# Mutations at the interface of a nanobody and acyl carrier protein

The target is acyl carrier protein from Pseudomonadota.

Target sequence: MVTLKQAILDPKSSFGTPQEVMGASNFSLDEKIIILKLWAYDAEQLEIAEEENMTGTDDDMLKHIIDCLSTLEKQKAMS

Starting nanobody, numbered sequentially along the chain: QVQLVQSGGGLVQAGGSLRLSCAASVRVSRFLFIGWYRQAPGKQRELVADIFRSGRTEYADSGKGRFTISRDNAKNTVYLQMNRLKPEDTAVYYCHAVIQLGGRVEAWGQGTQVTVSS

All structures and outcomes described here are computational predictions of the binding interface rather than measurements.

## Trial 1: D50Y

Tyrosine replaces the binder's D50, a CDR2 residue that forms a salt bridge with target K5. The mutation is predicted to destabilize the complex, so the starting design remains the parent sequence, the best so far and the basis for the next trial. The variant cannot be placed reliably, but losing the charge opposite the lysine is a likely cause.

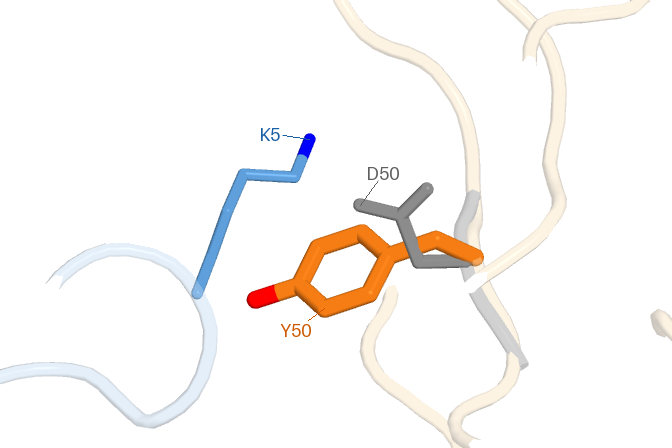
D50Y overlaid on the parent's pose near target K5, with the old side chain gray, the new one orange and target residues blue. Dashes in these pictures mark polar contacts in a single prediction; a bond that most other predictions lack is treated as absent in the text.

## Trial 2: R104I

In CDR3, isoleucine replaces R104, which lies against target L9, hydrogen-bonds to its backbone and pairs with target D42. The complex is predicted to be destabilized, and the mutation is dropped. Isoleucine keeps only the nonpolar contact, and binder G102 loses its backbone hydrogen bond to target Y41. Hydrophobic contact apparently cannot replace these polar links.

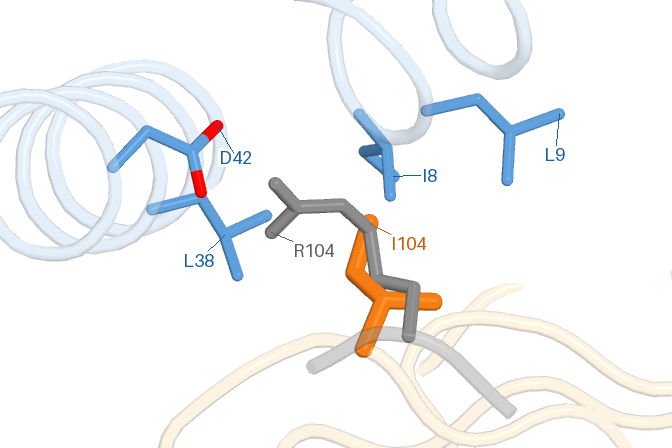
R104I with target I8, L9, L38 and D42.

## Trial 3: V98M

V98, a CDR3 residue resting against target L9, becomes methionine. This is predicted to destabilize the complex strongly, and valine stays. No dependable binding geometry emerges; the longer side chain may crowd a space that suits compact valine.

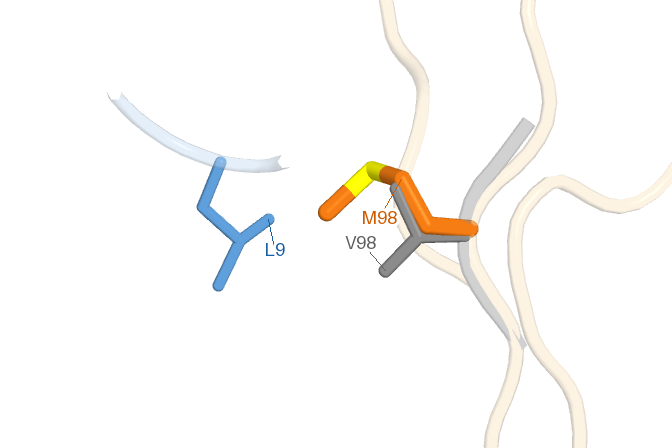
V98M overlaid on the parent's pose beside target L9.

## Trial 4: F52D

Aspartate replaces F52 in CDR2, whose ring covers the target's helical residues L4, K5 and I8. The prediction is a large destabilization, leaving the parent sequence unchanged. The new contacts are uncertain, but a small carboxylate would probably cover leucine and isoleucine poorly, even with a lysine nearby.

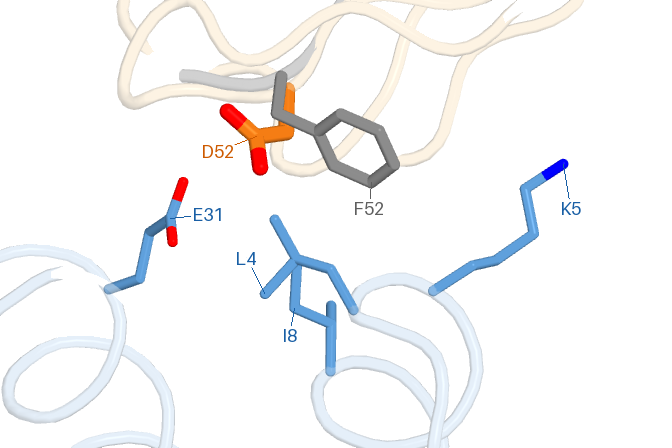
F52D overlaid on the parent's pose with target L4, K5, I8 and E31.

## Trial 5: R104Y

Binder R104, the partner of target L9 and D42, now becomes tyrosine. The mutation is predicted to destabilize the complex greatly and is discarded. The variant's placement is unresolved, although a rigid, neutral ring is unlikely to reproduce the reach and charge pairing of arginine.

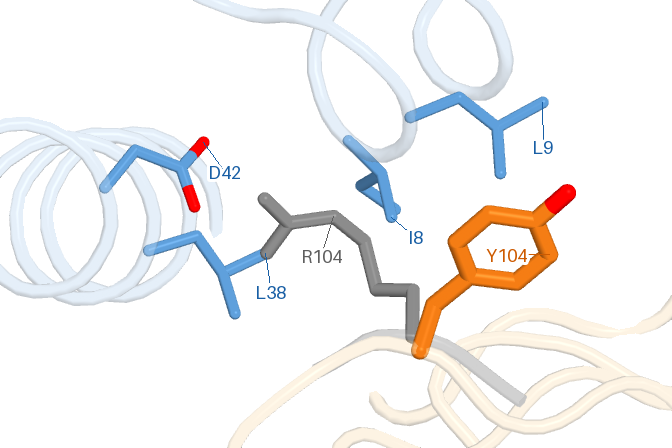
R104Y overlaid on the parent's pose with target I8, L9, L38 and D42.

## Trial 6: F33D

In CDR1, F33 contacts target K5, I8 and L9 and is mutated to aspartate. This is predicted to stabilize the complex, and the variant becomes the parent sequence.

D33 touches only target K5, but forms a salt bridge that may outweigh the lost hydrophobic contact. Binder framework residues Y37 and L47 settle against the same lysine, though Y37 loses its hydrogen bond to it. Binder L32 shifts from target L38 to I34, and binder S54 no longer nestles against target E31.

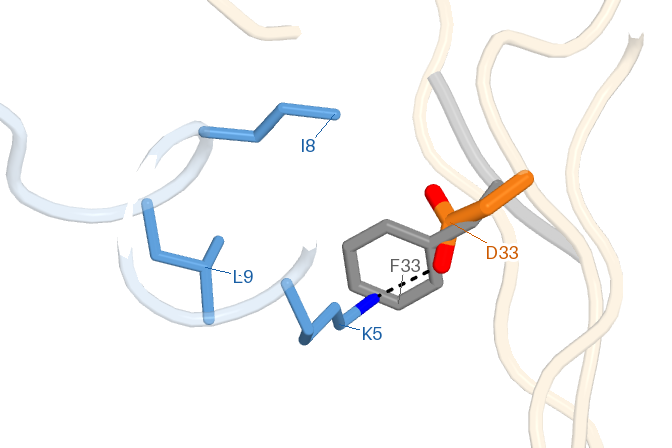
F33D with target K5, I8 and L9.

## Trial 7: R104L

Leucine replaces binder R104, which in this parent sequence hydrogen-bonds to the target's I8 backbone, touches its L9 and L38, and pairs with its D42. Strong destabilization is predicted, so arginine is retained. No trustworthy arrangement is obtained, but the loss of both polar interactions is again a plausible cause.

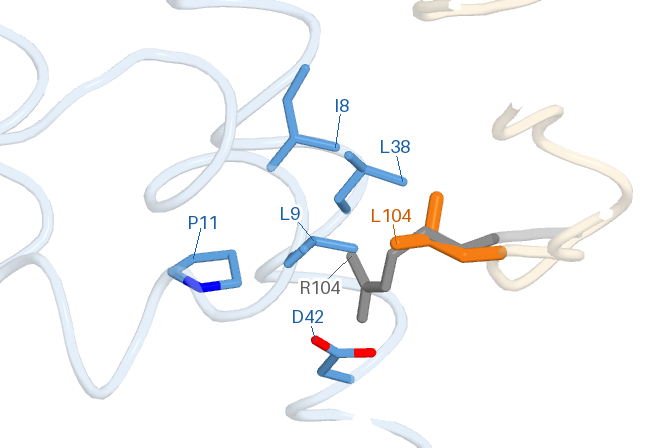
R104L with target I8, L9, P11, L38 and D42.

## Trial 8: F31I, R53L and G102R

This trial combines F31I in CDR1, R53L in CDR2 and G102R in CDR3. Neither F31 nor R53 has a consistent target contact, while G102 grazes target L38 and Y41. Together the mutations are predicted to stabilize the complex, and all three enter the parent sequence.

Binder L53 now meets target I34, whereas binder I31 has no regular partner and R102 only brushes target Y41. Binder L32 returns from target I34 to L38, binder S54 and V98 regain close contact with target E31 and L9 respectively, and binder Y37 and L47 leave target K5. The hydrophobic pairing at position 53 is an appealing explanation, but no single mutation can be credited.

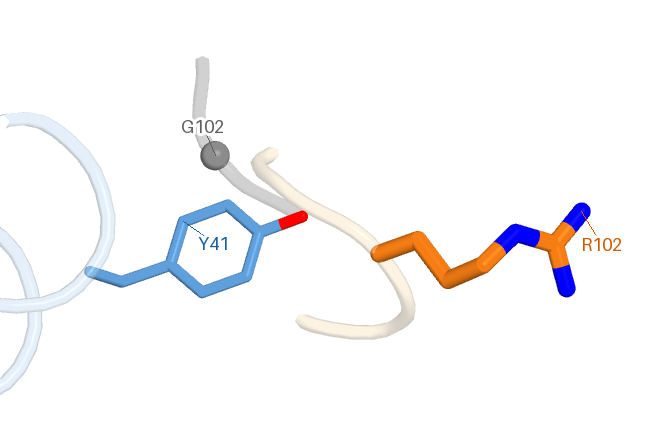
G102R beside target Y41, with the old binder overlaid on the new pose.

## Trial 9: G103T

Threonine replaces G103 in CDR3, whose backbone hydrogen-bonds to target Y41. Predicted stability is essentially unchanged, and the parent sequence stands. T103 makes no lasting contact, but the backbone of binder R102 takes over the bond, which may compensate. Binder D33 and V98 also pick up contacts with target I8 and K5, respectively.

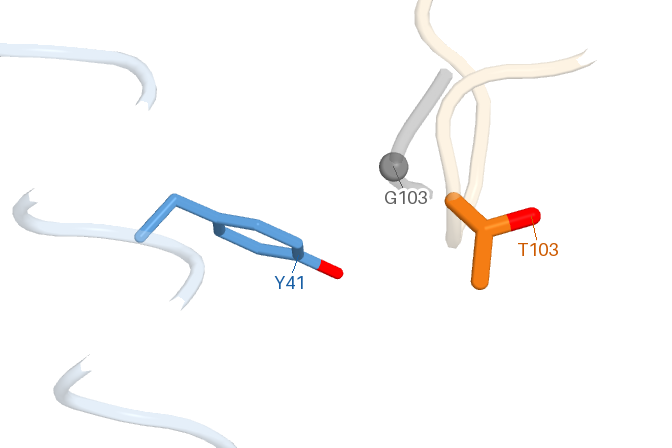
G103T beside target Y41.

## Trial 10: D33F

Binder D33, which touches target K5 and forms a salt bridge with it, reverts to phenylalanine. The reversion is predicted to stabilize the complex and is carried forward.

The ring again spans target K5, I8 and L9. Opposite mutations have thus each been favored, in different backgrounds. The three intervening mutations may have shifted the balance between charge pairing and hydrophobic coverage, although the contacts do not show how.

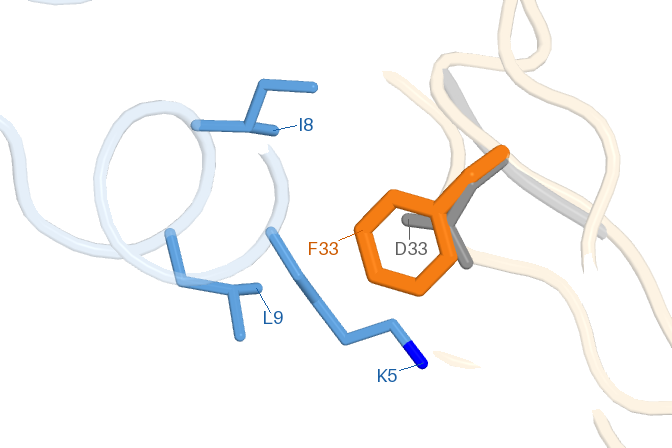
D33F with target K5, I8 and L9.

## Trial 11: F33L

Leucine replaces the restored F33, which lies across target K5, I8 and L9. Predicted to destabilize the complex, the mutation is set aside. L33 reaches only the lysine, while binder R56 gains contact with target L4. Leucine seems to offer neither the breadth of phenylalanine nor the charge of aspartate.

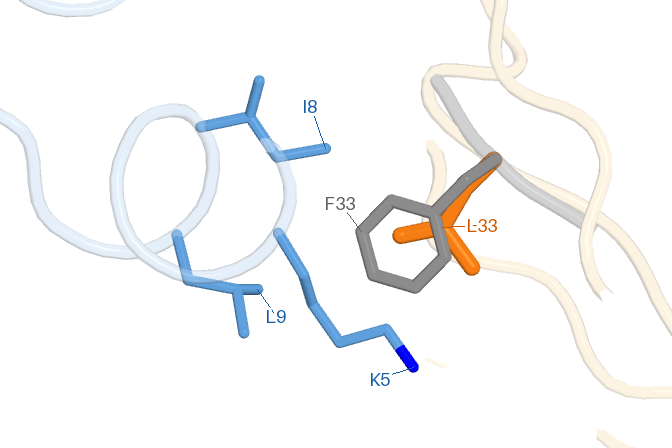
F33L with target K5, I8 and L9.

## Trial 12: F52Y, Q100V and G103R

Binder F52 covers target L4, K5 and I8, binder Q100 leans on target L38, and the backbone of binder G103 bonds to target Y41. They become tyrosine, valine and arginine, respectively. The combination is predicted to destabilize the complex and is not kept.

Y52 preserves the ring's contacts, but V100 and R103 only skim their partners. Binder F33 loses target I8, and binder R104 loses its hydrogen bond to the target's L9 backbone. A loosened CDR3 may be responsible, though the three effects cannot be separated.

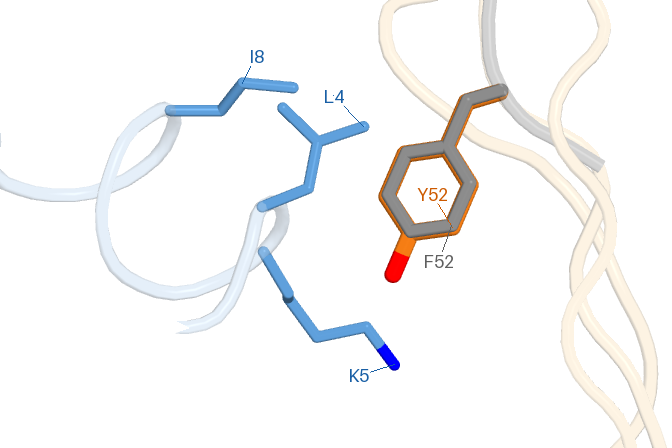
F52Y with target L4, K5 and I8.

## Trial 13: V28I

V28, a CDR1 residue without a persistent target contact, becomes isoleucine. The predicted effect is neutral, and the parent sequence keeps valine. I28 is equally unengaged, so its extra carbon probably adds nothing to the interface.

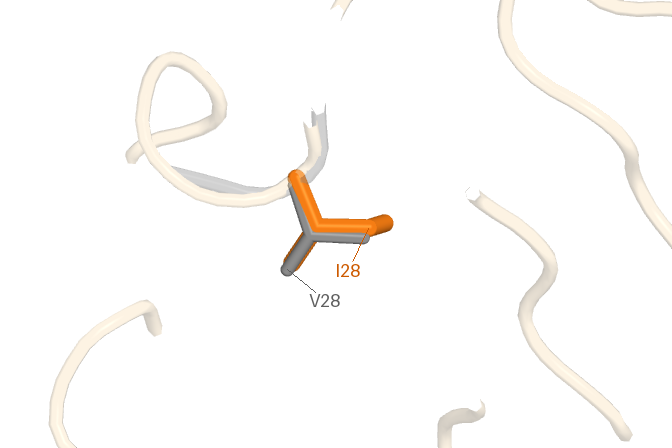
V28I, with no target residue near enough to be drawn.

## Trial 14: S54N

Asparagine replaces S54 in CDR2, which sits against target E31 and hydrogen-bonds to it. This is predicted to destabilize the complex strongly, so serine remains.

N54 keeps the hydrogen bond but loses the close fit, and binder L53 parts from target I34. A hydrogen bond from binder Y37 to target K5 and a contact between binder R56 and target L4 appear, evidently without compensating. The larger amide may push this stretch of loop away from the target helix.

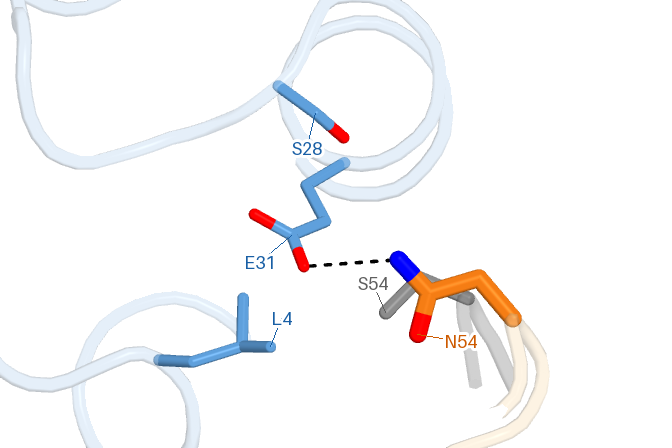
S54N with target L4, S28 and E31.

## Trial 15: L53E, R104L and V105I

The mutations L53E, R104L and V105I are made together. Binder L53 contacts target I34; binder R104 bonds to the target's I8 and L9 backbones, touches its L38 and pairs with its D42; binder V105 has no regular partner. A large destabilization is predicted, and none is adopted.

The variant's contacts cannot be assigned. R104L alone was strongly unfavorable in an earlier background and could suffice, while a glutamate facing the target's isoleucine may add to the cost.

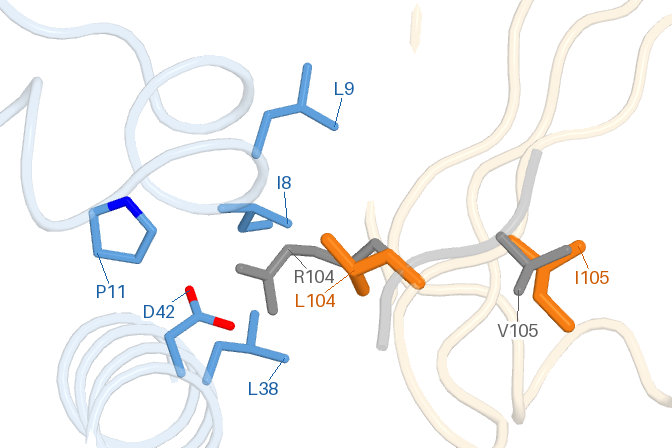
R104L and V105I with target I8, L9, P11, L38 and D42.

## Trial 16: R56Y

In CDR2, tyrosine replaces R56, which hydrogen-bonds to the backbone of target loop residue N26 and forms a salt bridge with target E31. The complex is predicted to be much destabilized, and the parent sequence is retained. The binding mode is uncertain, but neutral tyrosine presumably cannot tie the backbone and carboxylate together as arginine does.

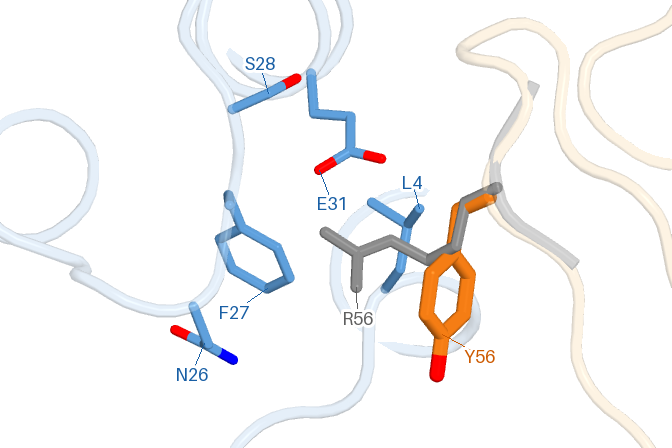
R56Y overlaid on the parent's pose with target L4, N26, F27, S28 and E31.

## Trial 17: R102S

Binder R102, in glancing contact with target Y41, becomes serine. The complex is predicted to be about as stable as before, and the mutation is not carried forward. S102 brushes the same tyrosine, suggesting that arginine's length and charge matter little here.

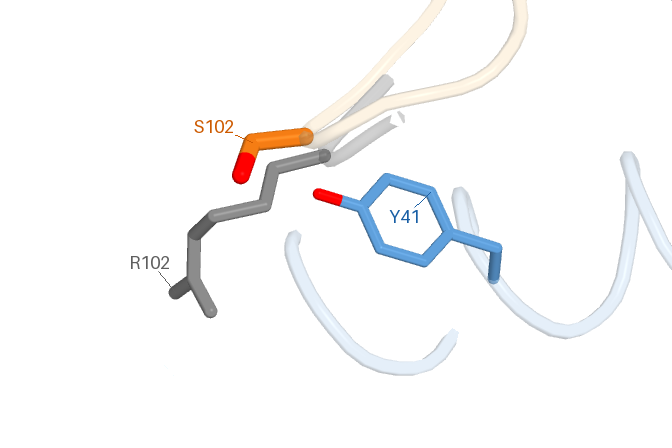
R102S beside target Y41.

## Trial 18: R104I

Isoleucine again replaces binder R104, which now engages the target's I8 and L9 backbones along with its L38 and D42. The mutation is predicted to destabilize the complex, and arginine stays. I104 touches only target L9, and binder G103 loses its backbone bond to target Y41. As in trial 2, arginine appears both to anchor CDR3 and to position the neighboring backbone.

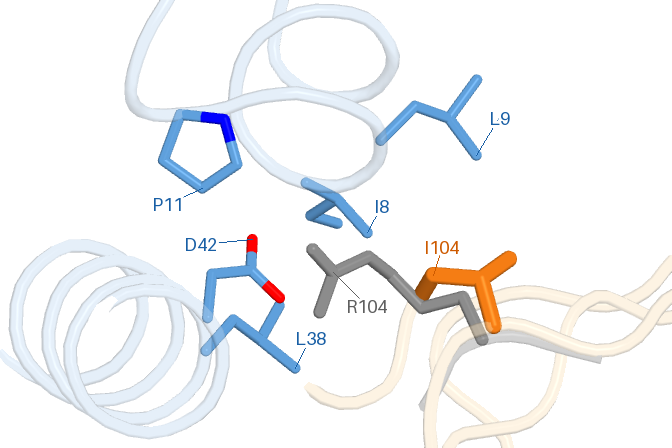
R104I with target I8, L9, P11, L38 and D42.

## The resulting design: F31I, R53L and G102R

The best design comes from trial 10 and is predicted to form a far more stable complex than the starting nanobody. Because position 33 has reverted, it differs only by F31I, R53L and G102R.

Final sequence: QVQLVQSGGGLVQAGGSLRLSCAASVRVSRILFIGWYRQAPGKQRELVADIFLSGRTEYADSGKGRFTISRDNAKNTVYLQMNRLKPEDTAVYYCHAVIQLRGRVEAWGQGTQVTVSS

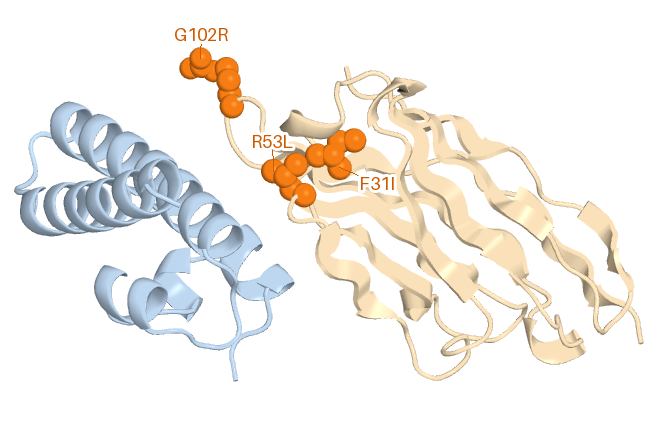
The final complex, with the target pale blue, the binder pale orange and the side chains of F31I, R53L and G102R as orange spheres.

## What the target asks of a binder

The predictions favor hydrophobic coverage of the target's helical residues L4, I8, L9, I34 and L38. The binder supplies it through broad rings at F33 and F52, leucines at 32 and 53, compact V98 and the side chain of Q100. Aspartate can serve at position 33, but its advantage depends on the background.

Around this patch, the predictions favor complementary charges: binder D50 opposite target K5, binder R56 opposite target E31, and binder R104 opposite target D42. Both arginines also bond to the target backbone, and a small hydrogen-bonding serine suits position 54. Binder positions 28, 102 and 103 tolerate the single mutations tried.

The changes predicted to be worth avoiding are those that remove these salt bridges, put a charge at position 52, shrink F33 to leucine, or enlarge S54 or V98.